Side-chain replacements in a minibinder against a dioxygenase-like protein

The target is a dioxygenase-like protein from Algoriphagus aquaeductus, possibly a single domain of it, with the sequence: MDKREFLKKTLAGFGTIVSLPVLGGDAKISSNAGIPECDVSPKETRGPFPIKSPSDLMRANIVGDRQGIALLINLKIQSQSKSCQPLSGVDVDVWHCDAQGNYSQYGGNGLQQSDYRNTSFLRGRQRTNSKGEVSFISIFPGWYPGRAPHLHLDILQEGEIILSTQIAFPKKCTLEVYASRGYKGEEDTSNERDGIFRNSLEGNMADSVSGNLEDGYTLFKLIITG

The starting design is a helical minibinder of 90 residues: MAEISKELRKKAMQIIRDTIESADHENESWVEIQEKVRRRAREELGEDIENNPQLAKSIRMAAVDVLQKYLDKGELSDPLMDELEEEYFS

Predicted structure:
């Protein structure tokens, strides 16, 4: 019996799942039987295209000129060392590739041949409110060969990075999006085969991604810092 | 690509504003308020959204930014709402 499988099924699709309302058997009564502990989110590499000059990118809307399926990114930041209380007043940086797998701020070389060095699309910083919440308006990311679809995050407190992590997407939503116009088909690397995610996927997986192609998607993820 | 009429943009922005200003910000989360906007937009503009899916996308994006501005400032002014309407519905 795989308790992670039940937890995934009960968390999908509600968009307000700050508390765990629906059960997998007795998971709701037994808070540990399907309810995540206050575990620190996985530390992950910032990758080859880390955000540059994020203080210049204080904005909720990070789309720029990129075309794609709408994605609202809703994050809540909590601190394990503070008994998983919300972490207000911290900076959250988000960045990801466009529908074709290209990053802004980079390019024109062997790492990324498309040259987007003088752009800043799909990168931004926001500060968490008193409930530890922050949101970004974006598009659904494409994918880069060798990686599953993902978002990058940095959490900063008083100018210092206190967590760098990545968010993975459920296969159901990537299958829908990547079949649509403007995207380049199914990713070549699954979440389970991705070298970054394969041993931490439960912690990287978005808590929910809801919506459809017409309305766009809304992602929610609880991020736990140390 | 169908354009969203000026009248429809105004109605959409009013739904967003009314929902956010009337929300119980002490007891409702940011995500719950966003979902409430989406639900009310479907109730009041369902046929328009069915005819132009861009309308739903614009409403969802605008709601996030309007909500952030409301939480920052404690109120929504008409000039601010006009600015955000232009950004998300143009």
């Amino acid at each position: 019996m795989d308790k992670r499988e039940f937890l995934k099924k009960t968390l999908a699709g509600f968009g307000t799942i700050v508390s765990l309302p629906v059960l997998g058997g007795d998971a709701k009564i037994s808070s540990n039987a399907g309810i995540p502990e206050c575990d620190v989110s996985p530390k992950e590499t910032r990758g080859p295209f880390p955000i540059k000059s994020p203080s210049d990118l204080m904005r909720a809307n990070i789309v720029g000129d990129r075309q794609g399926i709408a994605l609202l990114i809703n994050l809540k930041i909590q601190s394990q060392s503070k008994s998983c209380q919300p972490l207000s007043g911290v900076d959250v940086d988000v960045w990801h590739c466009d529908a074709q797998g290209n990053y802004s701020q980079y390019g024109g070389n062997g790492l990324q041949q498309s040259d987007y060095r003088n752009t800043s699309f799909l990168r931004g910083r926001q500060r968490t409110n008193s409930k530890g919440e922050v949101s970004f308006i974006s598009i659904f990311p494409g994918w880069y060969p060798g990686r599953a679809p993902h978002l990058h995050l940095d959490i900063l407190q008083e100018g210092e990075i206190i967590l760098s992590t990545q968010i993975a997407f459920p296969k159901k939503c990537t299958l829908e999006v990547y079949a649509s116009r403007g995207y380049k088909g199914e990713e070549d690397t699954s979440n389970e085969r991705d070298g970054i995610f394969r041993n931490s996927l439960e912690g990287n997986m978005a808590d929910s991604v809801s919506g459809n192609l017409e309305d766009g998607y809304t992602l929610f993820k609880l991020i736990i810092t140390g | 690509m169908a354009e969203i009429s000026k009248e429809l943009r105004k109605k959409a922005m009013q739904i967003i504003r009314d929902t956010i200003e009337s929300a119980d910000h002490e007891n409702e989360s940011w995500v719950e308020i966003q979902e409430k906007v989406r639900r009310r937009a479907r109730e009041e503009l369902g046929e328009d959204i069915e005819n132009n899916p861009q309308l739903a996308k614009s409403i969802r994006m605008a709601a996030v930014d309007v909500l952030q501005k409301y939480l920052d400032k404690g109120e929504l002014s008409d000039p601010l709402m006009d600015e955000l309407e232009e950004e998300y519905f143009s």

The site is a surface of strands bordered by loops. On the strands, the target's hydrophobic Ala70, Leu72 and Ile137 lie alongside its polar Asn74, Gln126, Ser135 and Thr218, while its loops supply Asn61, Lys131, Glu214 and Asp215. The binder meets this surface with helices 2, 3 and 4 and nearby loops.

All structures and effects on binding described here are computed, so they are plausible estimates rather than measurements. Each mutant is made from, and compared with, the best design so far, called the reference. Replacements are always in the binder.

1. Met61 to Ile alters a helix 3 residue that packs against the target's Ala70 and Ile137. The mutant is predicted to underperform the reference, and it cannot be placed reliably on the target. Both side chains are hydrophobic, so shape is the likely difference: the shorter, branched isoleucine may not reach where flexible methionine does.

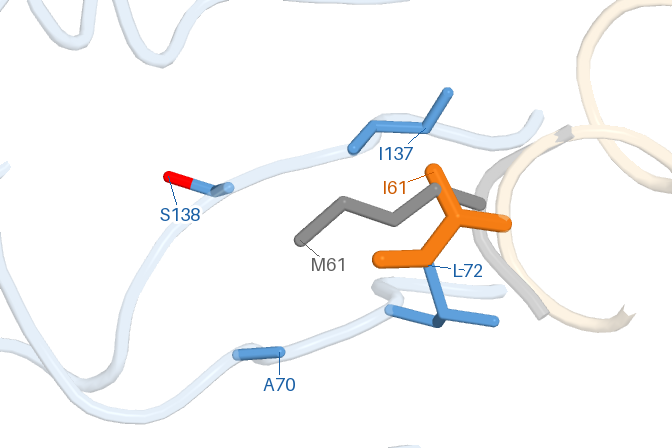
Met61 to Ile near the target's Ala70, Leu72 and Ile137, with the old side chain in gray, the new one in orange and target residues in blue. These views use one predicted model apiece and draw its polar contacts as dashes; the text follows the consensus of the predictions, so the two can differ.

2. Arg42 to Ser, Pro53 to Ile and Tyr88 to Phe are made together. Arg42, in helix 2, forms a salt bridge with the target's Asp215; Pro53, in a loop, rests on its Glu214; and Tyr88, in helix 4, rests on its Ile137. Predicted binding is impaired, and the arrangement of the complex becomes uncertain. Losing a charge pair, a rigid loop residue or a hydroxyl could each be costly, but the three effects cannot be separated.

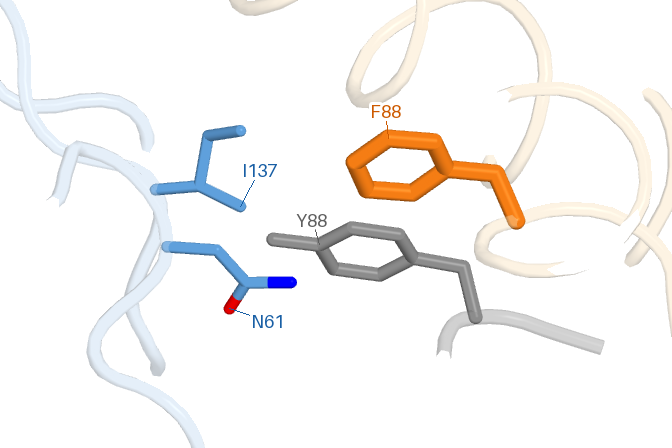
Tyr88 to Phe beside the target's Asn61 and Ile137.

3. Tyr88 to Leu, made alone, exchanges the ring lying against the target's Ile137 for an aliphatic side chain. Binding is computed to be weaker than for the reference, with no dependable binding geometry. Hydrophobicity alone seems insufficient here, and tyrosine's reach, flat ring or hydroxyl may be needed.

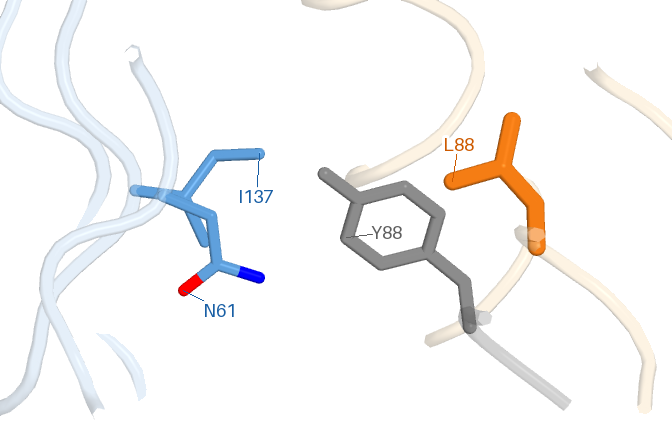
Tyr88 to Leu beside the target's Asn61 and Ile137.

4. Glu26 to Met changes a loop residue that only grazes the target's Lys131. The mutant is expected to fall short of the reference, and its position on the target is unresolved. So marginal a contact explains little, although an acid can attract a lysine at a distance and methionine cannot.

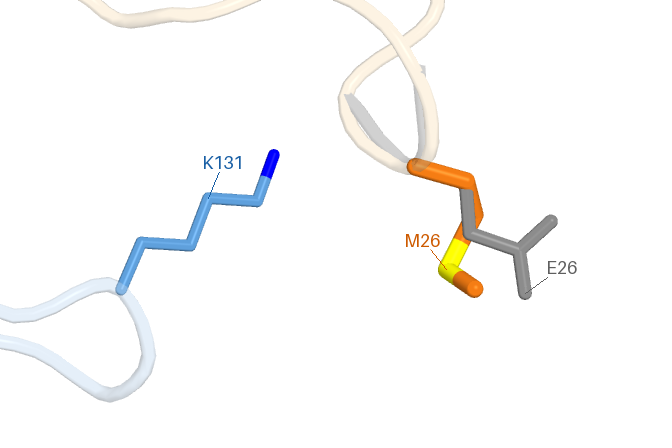
Glu26 to Met, superimposed on the reference's pose, near the target's Lys131.

5. Gln34 to Tyr replaces a helix 2 residue that hydrogen-bonds to the target's Asn74. Modelled binding suffers, and no trustworthy complex emerges. A bulky, rigid ring probably cannot reproduce the pairing of the two amides and may crowd the neighbouring strands.

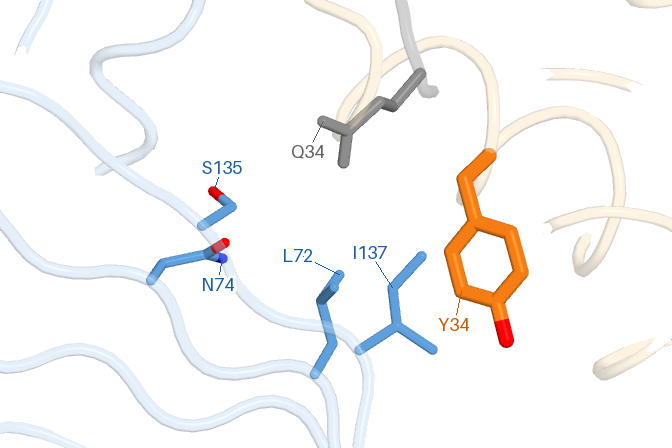
Gln34 to Tyr with the target's Leu72, Asn74, Ser135 and Ile137.

6. Asp72 to Gln affects a helix 3 residue with no persistent contact with the target. Predicted binding comes out far stronger, and this mutant becomes the reference. Gln72 hydrogen-bonds to the backbone of the target's Arg127, and the binder's Gln68 now packs on the target's Val134 and Ser135. The binder gives up Trp30's hydrogen bond to Ser135, Pro53's packing on Glu214 and Lys57's packing on Asp215. Glutamine is longer than aspartate and can donate a hydrogen bond, which plausibly lets it engage the backbone and settle this part of the helix.

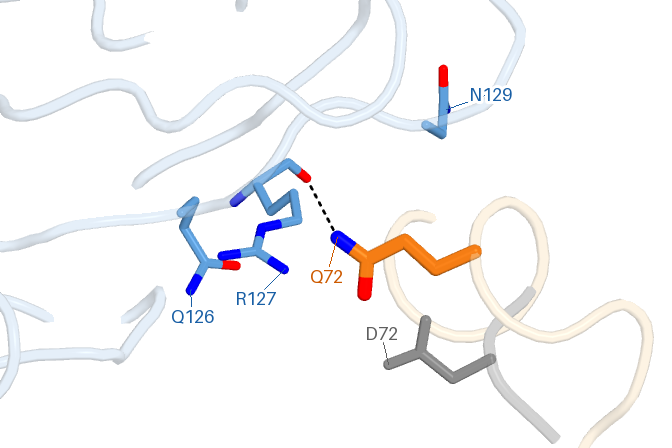
Asp72 to Gln near the target's Gln126, Arg127 and Asn129.

7. Asp65 to Asn removes a charge from helix 3, at a residue in only light contact with the target's Ala60 and Ile137. The mutant is predicted to underperform the reference by a wide margin and has no well-defined placement. Since the size hardly changes, the carboxylate appears important, though the contacts do not show why.

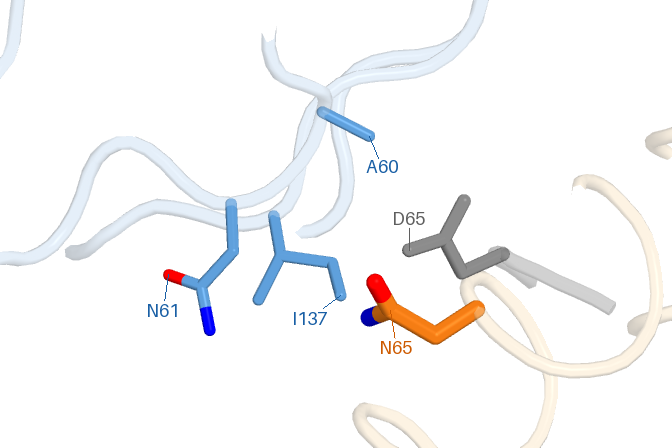
Asp65 to Asn among the target's Ala60, Asn61 and Ile137.

8. Glu87 to Gln neutralizes the helix 4 residue that hydrogen-bonds to the target's Asn61. Computed binding is severely impaired, leaving the docking in doubt. Glutamine can still form hydrogen bonds, but a charged carboxylate is the stronger acceptor and may be needed to hold the asparagine.

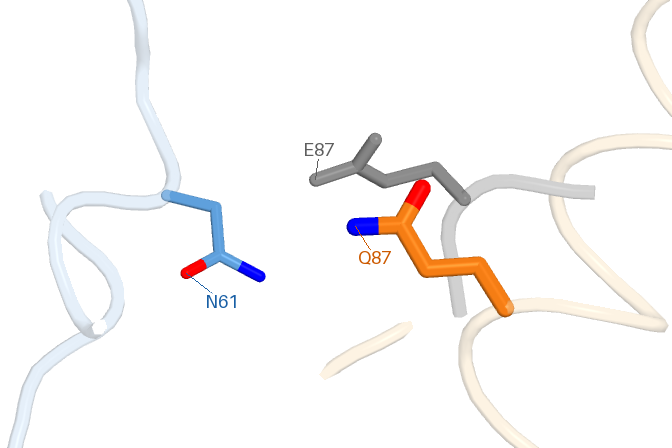
Glu87 to Gln beside the target's Asn61.

9. Arg38 to His, Gln68 to Met and Tyr88 to Gln are combined. Arg38, in helix 2, brushes the target's Asp215. Gln68, in helix 3, hydrogen-bonds to the target's Gln126 and Ser135 backbone and packs on its Val134 and Ser135, while Tyr88 now lies against its Asn61 and Ile137. Binding is expected to be much weaker than for the reference, and no reliable pose is found. The loss of Tyr88 is a suspect, given mutant 3, but the other replacements may contribute.

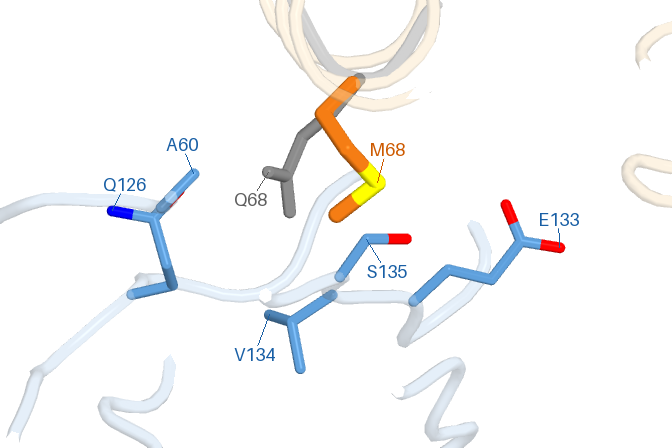
Gln68 to Met, superimposed on the reference's pose, near the target's Ala60, Gln126, Val134 and Ser135.

10. Trp30 to Asn shrinks a helix 2 residue that packs broadly on the target's Asn74, Leu75, Glu133, Val134 and Phe220. The mutant is predicted to outperform the reference greatly and takes its place. Asn30 hydrogen-bonds to the target's Lys131, packs on its Glu133 and makes a backbone hydrogen bond with that residue. The binder also gains a backbone bond from Glu28 to Lys131 and packing of Val31 on Asn74 and Val64 on Ser135, while its Arg60 loses a bond to the Tyr217 backbone. Despite its extensive contacts, the indole may have held the helix away from a surface better suited to a small polar group.

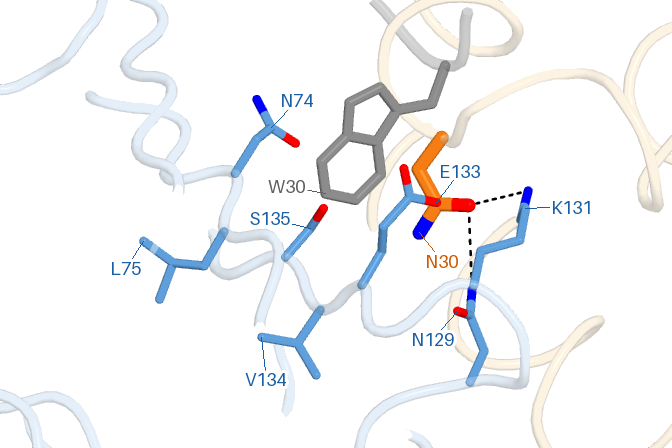
Trp30 to Asn with the target's Asn74, Lys131, Glu133, Val134 and Ser135.

11. Lys57 to Arg keeps the positive charge of a helix 3 residue at the fringe of the target's Glu214 and Asp215. Predicted binding is essentially preserved, and the reference stands. Arg57 packs on both acids and hydrogen-bonds to the Glu214 backbone. Such contacts with a loop may do little more than repay the cost of displacing water and ordering a long side chain.

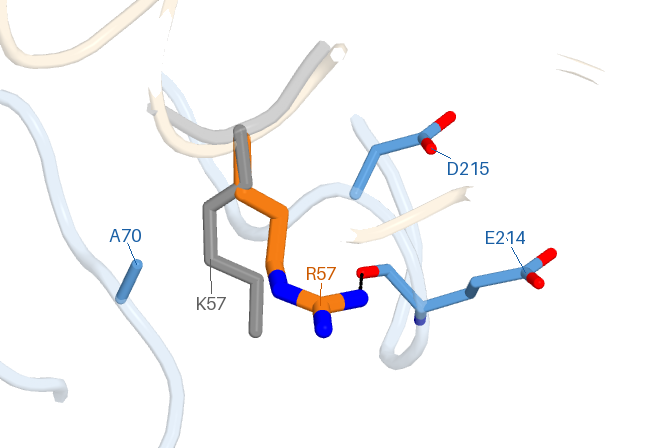
Lys57 to Arg near the target's Ala70, Glu214 and Asp215.

12. Gln68 to Val replaces a residue that now packs on the target's Ala60 and Ser135 and hydrogen-bonds to its Gln126. Modelled binding comes out stronger, making this the new reference. Val68 keeps only the packing on Ala60. The binder's Asn30 trades its hydrogen bond to Lys131 for one to Ser135, and its Gln72 loses a bond to Gln126 that was present in the preceding reference. A compact nonpolar group may fit better against the alanine, outweighing the lost polar contacts. The longer methionine was tried only with other changes, so it offers no clean comparison.

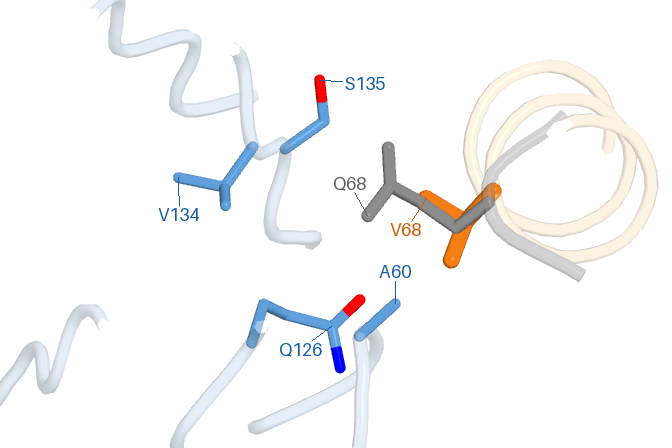
Gln68 to Val among the target's Ala60, Gln126, Val134 and Ser135.

13. Asp65 to Glu lengthens an acid that by now packs on the target's Ile137. The mutant is computed to roughly match the reference and is not retained. Glu65 only skims the target's Ala60, Asn61 and Ile137. Together with mutant 7, this suggests that negative charge matters more here than length or close packing.

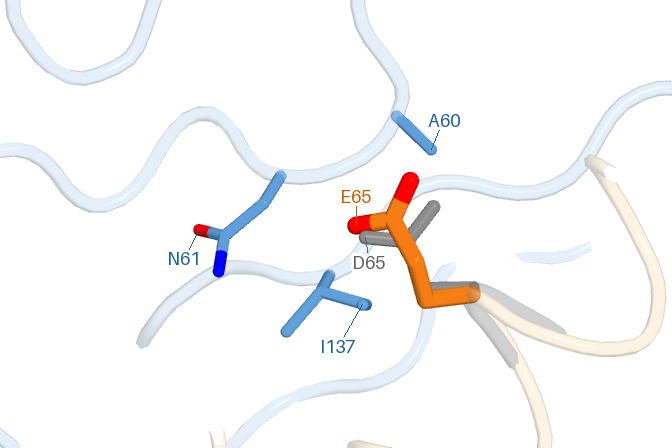
Asp65 to Glu among the target's Ala60, Asn61 and Ile137.

14. Glu28 to Leu changes a loop residue whose backbone hydrogen-bonds to the target's Lys131. Expected binding is about unchanged, so Glu28 stays. Leu28 makes the same bond, while the binder's Asn27 gains a hydrogen bond to Lys131 and its His25 loses a backbone one. The tolerance presumably arises because position 28 makes its contact through the main chain.

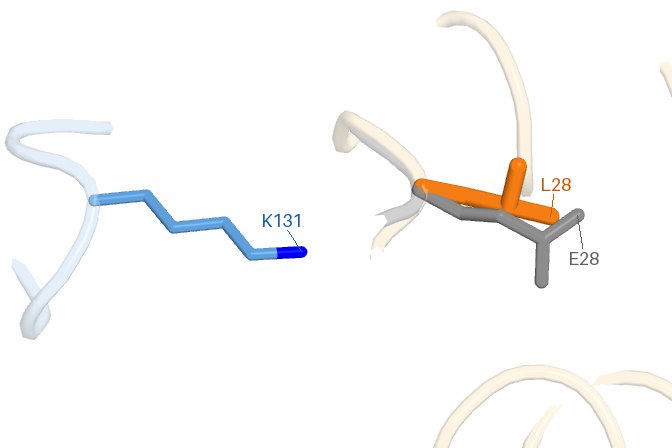
Leu replacing Glu28 beside the target's Lys131.

15. Ser29 to Arg enlarges a loop residue that scarcely meets the target's Lys131 and Glu133. Predicted binding comes out about equal to that of the reference, which is kept. Arg29 packs on the target's Glu133 and Phe220 but also approaches its positively charged Lys76. The added packing and the repulsion may cancel.

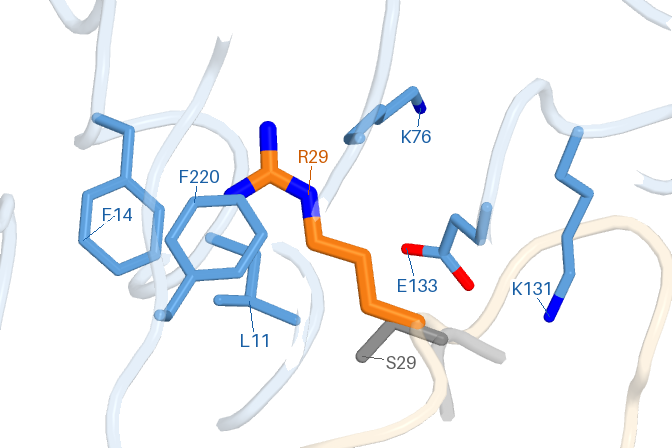
Ser29 to Arg near the target's Lys76, Lys131, Glu133 and Phe220.

16. Arg38 to Ala, Pro53 to Gly and Ala56 to Leu are introduced together. In the reference, Arg38 has no lasting target contact, Pro53 packs on the target's Glu214, and Ala56, in helix 3, lightly touches its Asp215. The mutant is predicted to outperform the reference, and all three replacements are kept. Ala38 remains out of steady contact, Gly53 only grazes Glu214 and Asp215, and Leu56 packs on Asp215. The binder's Lys57 gains packing on Ala70 and Asp215, and its Met61 on Ala70, while its Arg60 stops packing on Asp215. A more flexible loop and a larger side chain may together reseat helix 3, but no single replacement can be credited.

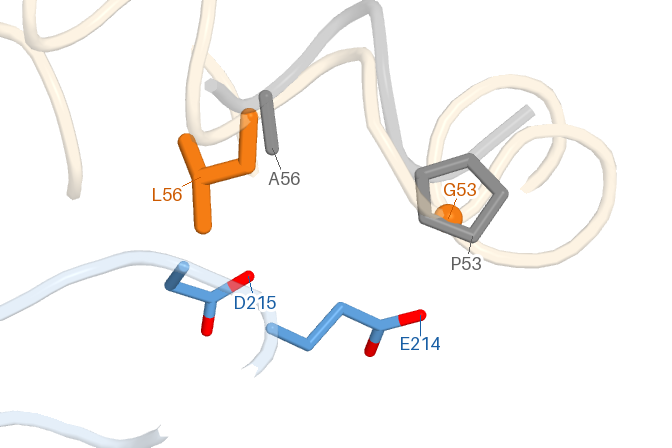
Pro53 to Gly and Ala56 to Leu beside the target's Glu214 and Asp215.

Mutant 16 is the best design overall, with a confidently modelled interface and far stronger predicted binding than the start. It carries Trp30 to Asn, Arg38 to Ala, Pro53 to Gly, Ala56 to Leu, Gln68 to Val and Asp72 to Gln: MAEISKELRKKAMQIIRDTIESADHENESNVEIQEKVARRAREELGEDIENNGQLLKSIRMAAVDVLVKYLQKGELSDPLMDELEEEYFS

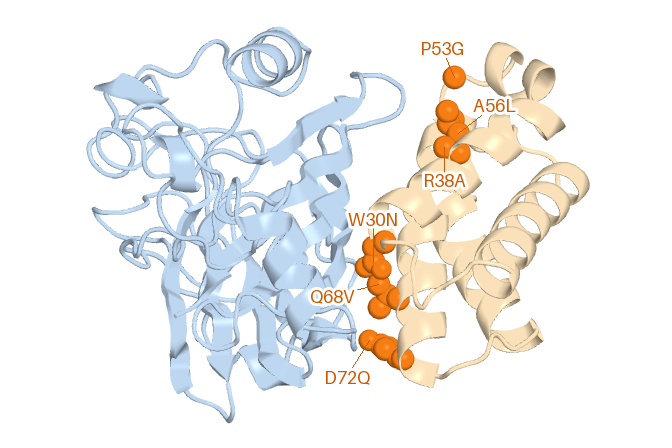
The final complex, with the target in pale blue, the binder in pale orange and side chains that differ from the start as orange spheres.

The predictions favor a binder that covers the target's Ala70, Leu72 and Ile137 with Met61, Val64 and Tyr88, and places a compact Val68 against its Ala60. Polar groups surround this patch. The binder's Glu87 and Tyr88 hydrogen-bond to the target's Asn61, Gln34 to its Asn74, and a small Asn30 to its Ser135. Arg60, never varied, bonds to the target's Thr218 and the backbone of its Asp215 and Gly216, while the binder's loop meets Lys131 through main-chain bonds. The predictions also favor an acid at binder position 65 and glutamine over aspartate at 72, although Gln72 is not among the final design's steady contacts.

The changes to avoid, on the same computed evidence, are neutralizing the binder's Asp65 or Glu87, placing large aromatic rings at 30 or 34, and substituting isoleucine for Met61, leucine for Tyr88 or methionine for Glu26. Extra contacts from arginine at 29 or 57 bring no clear predicted gain. This target appears to reward side chains of suitable size and charge more than a larger area of contact.